Client: The target is an ATP-cone domain-containing protein from the DPANN group, possibly just one domain of it: MVKVVKKGGKKEAFVPKKIRTSVQMAAKEAGMAPRQIGDLIEDVAEPVIKLYSKRRVVKTADLRRSLLGRLDRKAKKVSAAWRRHERKRKKK

The starting antibody Fv, numbered sequentially along each chain, is: VH: EVQLVESGPGLVQPSQSLSITCTVSGFSLSDKQVHWVRQSPGKGLEWLGVILSNDLTMYNAAFISRLSITKDNSKSQVFFKMNSLQPNDTAVYYCDRFYSSSYSEDYWGQGTLVTVSA VL: DVLMTQSPLSLPVSLGDQASISCRSSQTLLDDNGNNDLEWYLQKPGQSPKLLIYKVSNRAYGVPDRFSGSGSGTDFTLKISRVEAEDLGVYYCFQSGFEPPTFGGGTKLEIK

Co-folded model of the target and the binder:
Amino acid sequence: MVKVVKKGGKKEAFVPKKIRTSVQMAAKEAGMAPRQIGDLIEDVAEPVIKLYSKRRVVKTADLRRSLLGRLDRKAKKVSAAWRRHERKRKKK
Amino acid sequence: EVQLVESGPGLVQPSQSLSITCTVSGFSLSDKQVHWVRQSPGKGLEWLGVILSNDLTMYNAAFISRLSITKDNSKSQVFFKMNSLQPNDTAVYYCDRFYSSSYSEDYWGQGTLVTVSA
Amino acid sequence: DVLMTQSPLSLPVSLGDQASISCRSSQTLLDDNGNNDLEWYLQKPGQSPKLLIYKVSNRAYGVPDRFSGSGSGTDFTLKISRVEAEDLGVYYCFQSGFEPPTFGGGTKLEIK
């Protein structure tokens, strides 16, 4: 079972669905049409899931860097939406 | 080899529901999205909706009140259901896999003609 | 919805002719990322549609180089430099960048 290590050392289960949903929600907020949202899940979320599901332990920072790096190249509006959501979450 | 095959009823009575099954091979429904398109003499080609690899669905607003798309990944089947059919819903219905940024090729089923009696 | 208008509706040609098909959208297809998600499809008699061109000017897998696409914003063109018998059928433009995705009405390429 793959574990995700957060800042501070806490471990959680690696949940591929959370990654897919996060990409989808950011893409929808960025105003993407249905096929493009599906394409991002296939081109961004799935490769990251495949890469890290081979690990026993994954750092949240590494996972985030991989996702955002791919989004920055493929859909800047989506990575911007993702970063806005992160800032909003931190203020709560 | 990527293939999609529609299987539907052919003839439907007015106000009844339409159910079509799209059976796919050569790819996994957990990896790819499947779209539905119909072609009619009156309206030409119309995009109806999509089911994504994460099971999210999106529908054309014109059909959202009567359209449902579901799937079973283990059976490689996508299920299309549309309620309250009328004669102007007579069309060839396709399931298809549009091109994506990862590949420059599309795949369509052969289509299934659905006739709604006048 | 984005309306896609094609012209002509019917285009009679002789084999070997150049053909040009126009597609106009009711709003710009240029999105915030600089893309025009405009595609061209050919439906040969008795067959399903098949992708020819994506993102305005990119040929799909296996599409001969006699097919070319151009345009931006609201005006798009498909050209066939030398029409062959296998090119006959109905050509559709399609925008996939705005919800709902929408097709043009079609242009029938036929022998005069």

Consultant: The structures and effects I describe come from a model, so they are plausible predictions that no measurement has verified.

Client: What happens with heavy S53D and light D37Y?

Consultant: The pair is predicted to be strongly advantageous and becomes the parent. Both old residues only graze the target. Now heavy Asp53 in CDR-H2 hydrogen-bonds to target Gln24, while light Tyr37 in CDR-L1 lies against target Arg35, Gln36 and Asp39, hydrogen-bonding to the last. Removing an acid near Asp39 may also help. The pose shifts and contacts change elsewhere, so neither replacement can take the credit alone.

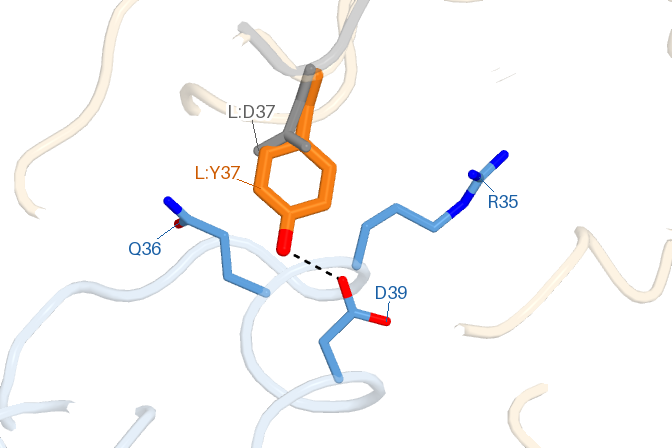
Light D37Y beside target Arg35, Gln36 and Asp39, with the old binder laid onto the new pose, the old side chain gray, the new one orange and target residues blue. These views use one predicted model apiece and draw its polar contacts as dashes; the text goes by what most predictions agree on, which may be fewer bonds.

Client: And heavy V50Q with light G97Y?

Consultant: This variant is predicted to be severely damaging, and is dropped. In the parent, heavy Val50 rests against target Pro34, and light Gly97 in CDR-L3 skims target Ala33 and Gln36. The model finds no reliable placement for the variant, so crowding by the larger side chains is only a guess.

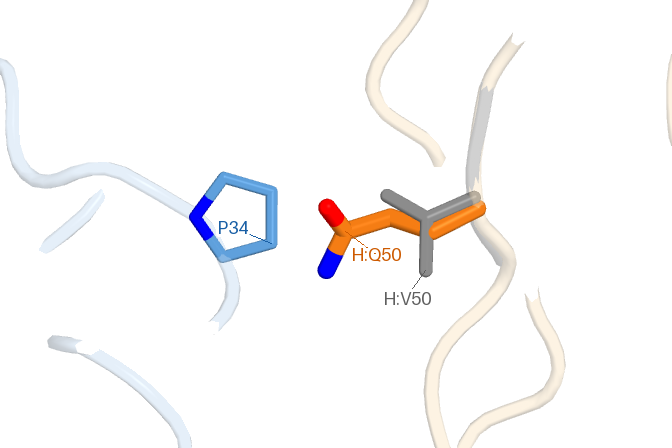
Heavy V50Q near target Pro34, with the variant laid onto the parent's pose.

Client: What about heavy D53W with light G97L?

Consultant: They are predicted to be very damaging, so the parent stays. Tryptophan replaces the carboxylate that bonds to target Gln24 with a bulky ring, and leucine adds a side chain near target Ala33 and Gln36. The binding arrangement is too uncertain to show which causes the trouble.

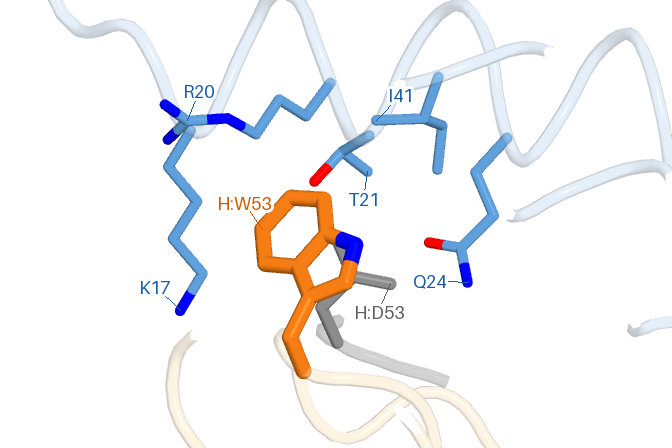
Heavy D53W with target Lys17, Arg20, Thr21, Gln24 and Ile41.

Client: How does light F98M fare?

Consultant: It is predicted to be tolerated, with no real change, and is not kept. Either side chain merely brushes target Ala33, suggesting that this CDR-L3 position contributes little.

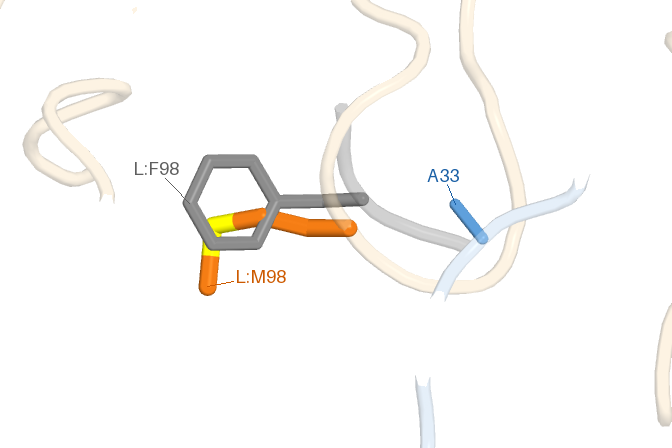
Light F98M beside target Ala33.

Client: And heavy D53F?

Consultant: This replacement is predicted to be tolerated, leaving the parent in place. The hydrogen bond to target Gln24 gives way to a ring lying against target Arg20, Gln24 and Ile41. Heavy Leu52 also meets Gln24, while heavy Thr57 loses its backbone bond to target Lys28. Packing seems able to compensate for polar bonds here, so an aromatic ring is not in itself a problem at position 53.

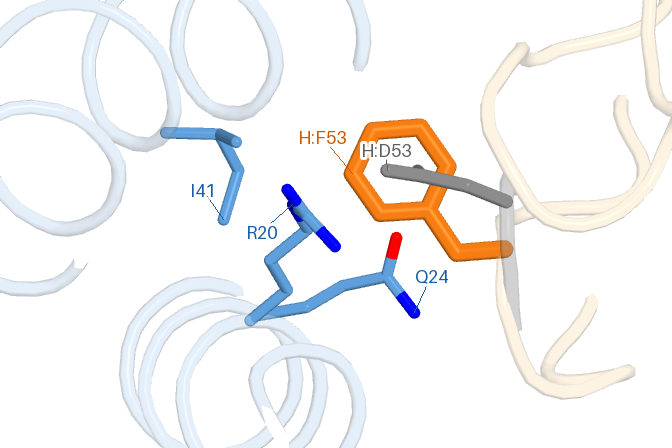
Heavy D53F among target Arg20, Gln24 and Ile41.

Client: What of heavy L52F with heavy D53N?

Consultant: Together they are predicted to be damaging, and are discarded. Asn53 keeps the bond to target Gln24, and Phe52 presses against target Gln24, Pro34 and Ile37, where leucine made little contact. However, heavy Gln33 loses its bond to the Pro34 backbone. The ring may nudge its neighbors, though the two effects cannot be separated.

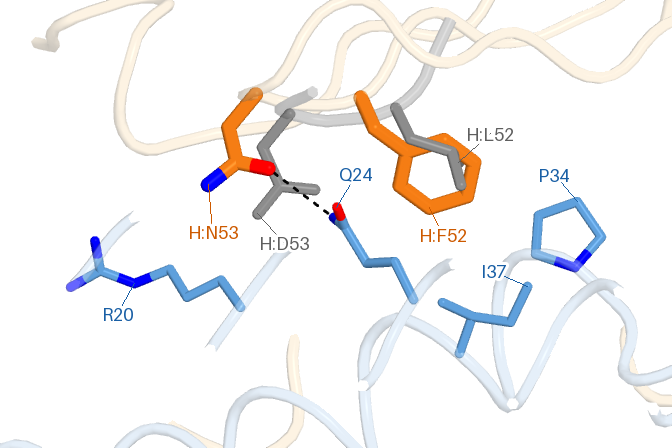
Heavy L52F and D53N with target Arg20, Gln24, Pro34 and Ile37.

Client: What does heavy S101Q do?

Consultant: It is predicted to be advantageous, giving a new parent. Ser101 in CDR-H3 hydrogen-bonds to target Glu42 and, through its backbone, to target Asp39. Glutamine instead lies along both and bonds to target Asp43. Its length and neutral, hydrogen-donating amide probably suit this acidic stretch of helix.

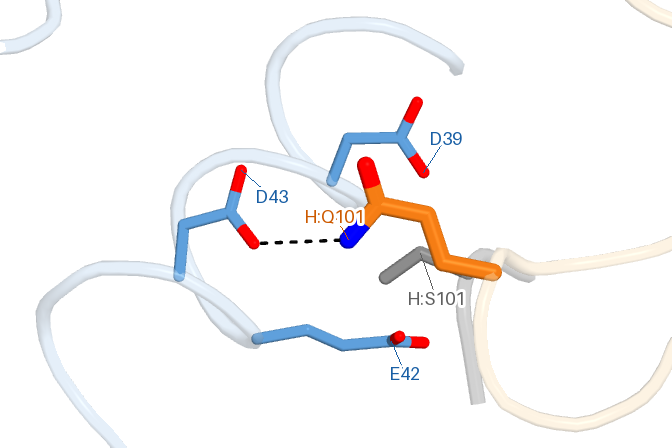
Heavy S101Q beside target Asp39, Glu42 and Asp43.

Client: How about heavy Y99W with light Y37F?

Consultant: The combination is predicted to be damaging and is not carried forward. Heavy Tyr99 sits against target Arg35, whereas tryptophan finds no lasting contact. Light Phe37 keeps the ring contacts but lacks the hydroxyl that bonds to target Asp39. Heavy Gln101 and Ser102 also lose their bonds to target Asp43 and Glu42, respectively. These losses apparently outweigh some new packing elsewhere, and either replacement could be responsible.

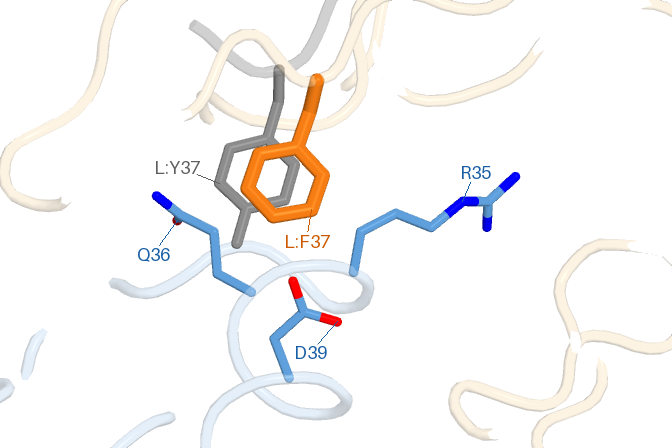
Light Y37F beside target Arg35, Gln36 and Asp39.

Client: And heavy S102K?

Consultant: Lysine is predicted to be tolerated without benefit, so serine stays. The backbone bond to target Glu42 survives, the side-chain bond goes, and no salt bridge appears. Placing a positive charge near an acid does not ensure that they pair.

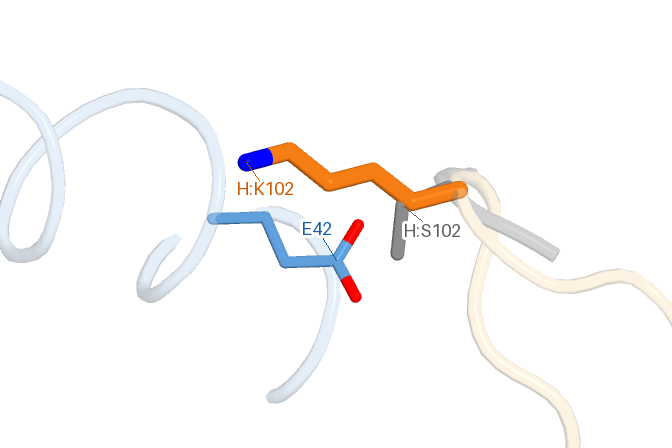
Heavy S102K beside target Glu42.

Client: What about heavy F98P with heavy S100I?

Consultant: This CDR-H3 variant is predicted to be tolerated, about level with the parent, which remains. Proline touches target Arg35 as phenylalanine does, and isoleucine trades serine's hydrogen bond to target Glu42 for packing. Light Tyr41 gains a bond to Arg35, while heavy Asn54 loses one to target Thr21, so the changes may cancel.

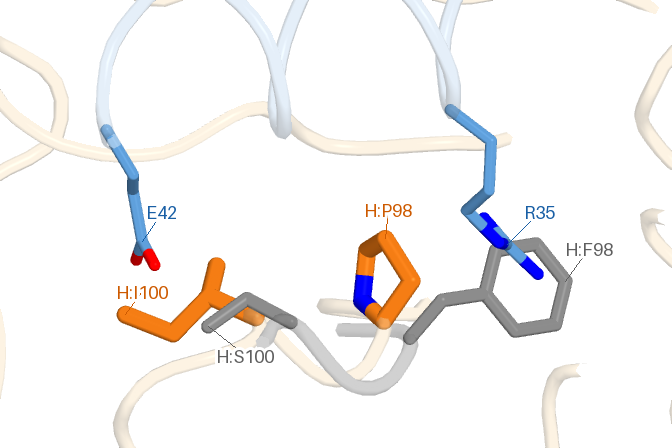
Heavy F98P and S100I with target Arg35 and Glu42.

Client: And light S96T?

Consultant: It is predicted to be tolerated but neutral, and is not adopted. Both residues sit against target Arg35, and the extra methyl group brings no new contact.

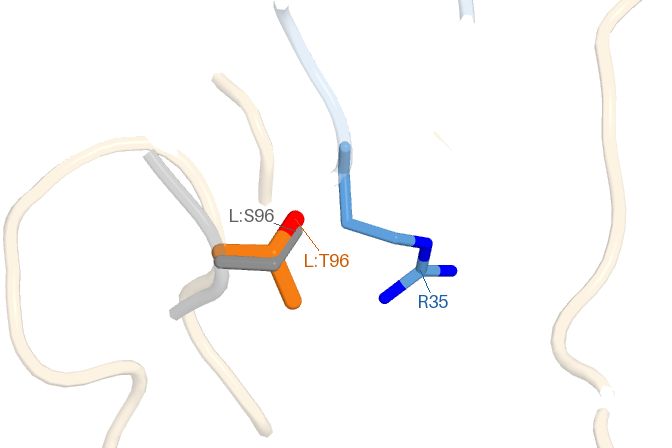
Light S96T beside target Arg35.

Client: What happens with heavy Q33Y and light E99V?

Consultant: This variant is predicted to be advantageous and takes over as the parent. In CDR-H1, Gln33 bonds to the backbone of target Pro34, whereas Tyr33 bonds to target Gln24 and covers target Gly38. A glycine leaves room for a ring to approach a helix closely. Light Val99 touches target Ala33 as glutamate does, but may suit that nonpolar surface better. Heavy His35 also meets Pro34. The gain belongs to the pair, and comes despite light Asp31 losing its bond to target Gln36 and light Asp32 its salt bridge to target Lys77.

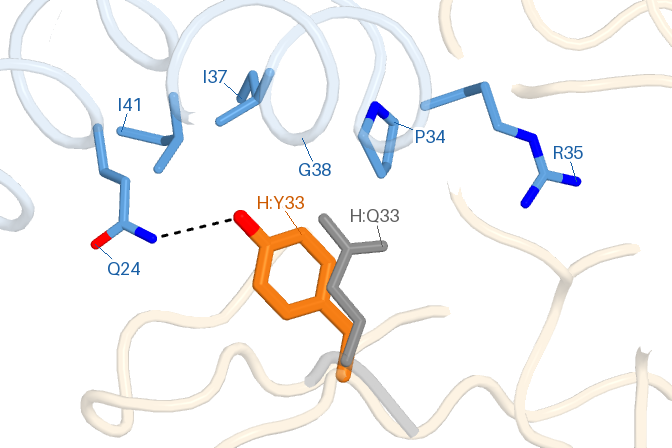
Heavy Q33Y with target Gln24, Pro34, Arg35, Ile37, Gly38 and Ile41.

Client: What about light G97L on its own?

Consultant: It is predicted to be tolerated, with no clear gain, and is left out. Leucine rests on target Gln36, which glycine hardly reaches, and light Asp31 regains its bond there. This points toward heavy D53W as the difficulty in their earlier pairing, although the parent has since changed.

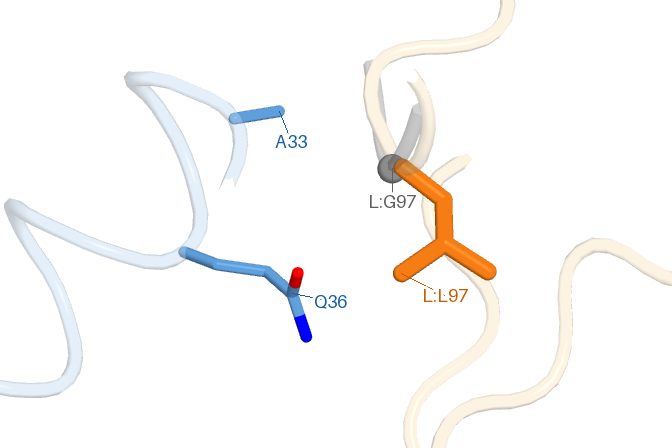
Light G97L beside target Ala33 and Gln36.

Client: And heavy L52T with light Y37R?

Consultant: These replacements are predicted to be damaging, so the parent stands. Heavy Thr52 swaps packing against target Gln24 for a hydrogen bond. Light Arg37 forms a salt bridge with target Asp39 and still touches Gln36, but gives up tyrosine's contact with target Arg35, whose like charge may repel it. Heavy Asn54 also loses its bond to target Thr21, and light Asn33 its bond to the target Lys74 backbone. The new interactions seem not to cover these losses.

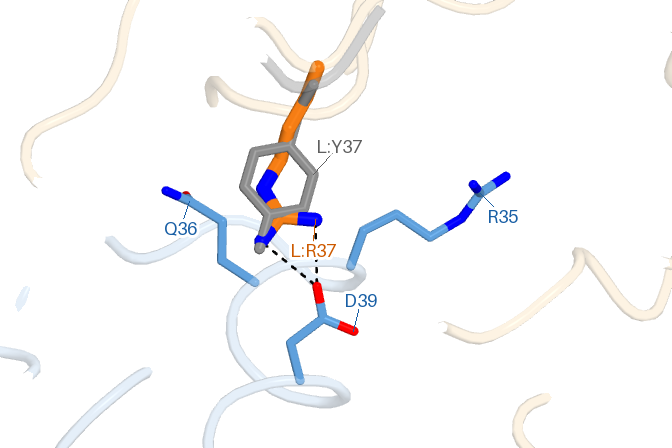
Light Y37R beside target Arg35, Gln36 and Asp39.

Client: How do light S96V and light F98H fare?

Consultant: They are predicted to be tolerated, with little difference, and are not kept. Val96 meets target Arg35 as serine does, so the hydroxyl looks dispensable. His98, like phenylalanine, scarcely reaches target Ala33.

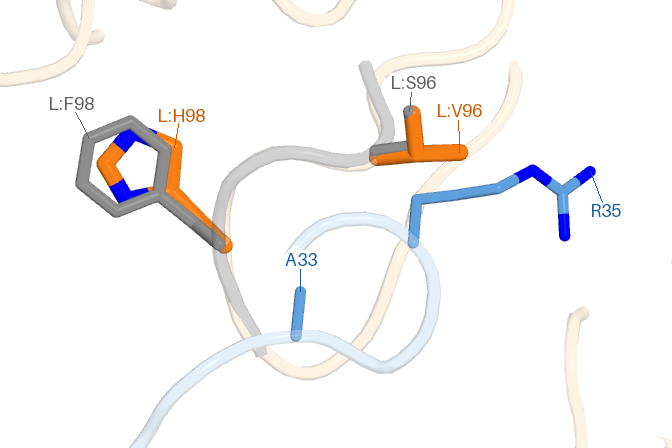
Light S96V and F98H with target Ala33 and Arg35.

Client: Which design comes out best overall?

Consultant: The one carrying heavy Q33Y, S53D and S101Q with light D37Y and E99V. It is predicted to be far better than the start, with a confidently modelled interface.

Its sequence is: VH: EVQLVESGPGLVQPSQSLSITCTVSGFSLSDKYVHWVRQSPGKGLEWLGVILDNDLTMYNAAFISRLSITKDNSKSQVFFKMNSLQPNDTAVYYCDRFYSQSYSEDYWGQGTLVTVSA VL: DVLMTQSPLSLPVSLGDQASISCRSSQTLLDDNGNNYLEWYLQKPGQSPKLLIYKVSNRAYGVPDRFSGSGSGTDFTLKISRVEAEDLGVYYCFQSGFVPPTFGGGTKLEIK

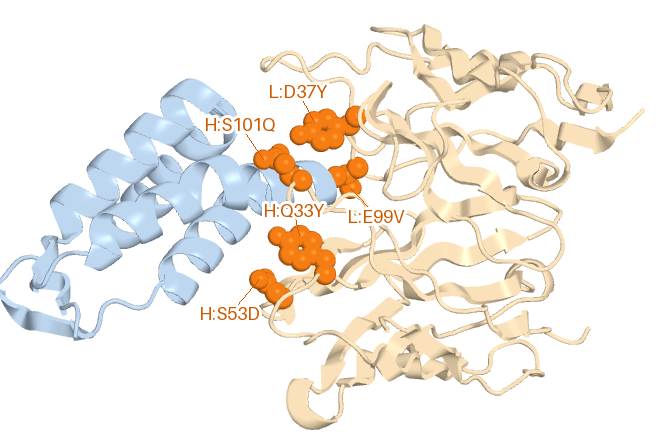
The whole final complex, with the target pale blue, the binder pale orange and side chains that differ from the start as orange spheres.

Client: So what does this target want from a binder?

Consultant: The predictions favor covering three neighboring areas. Around target Gln24, they favor hydrogen-bonding partners such as heavy Tyr33, Asp53 and Asn54, although phenylalanine serves about as well at 53. Around target Ala33 and Pro34, they favor largely nonpolar contact from heavy Trp47, Val50 and Met58 and light Val99. Along the helix from target Arg35 to Asp43, they favor rings against Arg35 from heavy Tyr99 and light Tyr37, and hydrogen-bond donors for the acids, notably that same Tyr37 and heavy Gln101. Salt bridges from light Glu39 to target Arg35 and light Lys55 to target Asp39 complete the patch.

Light positions 96 and 98 and heavy 102 accept the replacements tried without gaining from them. The predictions argue against heavy Gln50 with light Tyr97, heavy Trp53 with light Leu97, and the variants that replace heavy Leu52 or light Tyr37, though all of that evidence comes from paired changes. They give no reason to add bulk or charge at the expense of existing hydrogen bonds.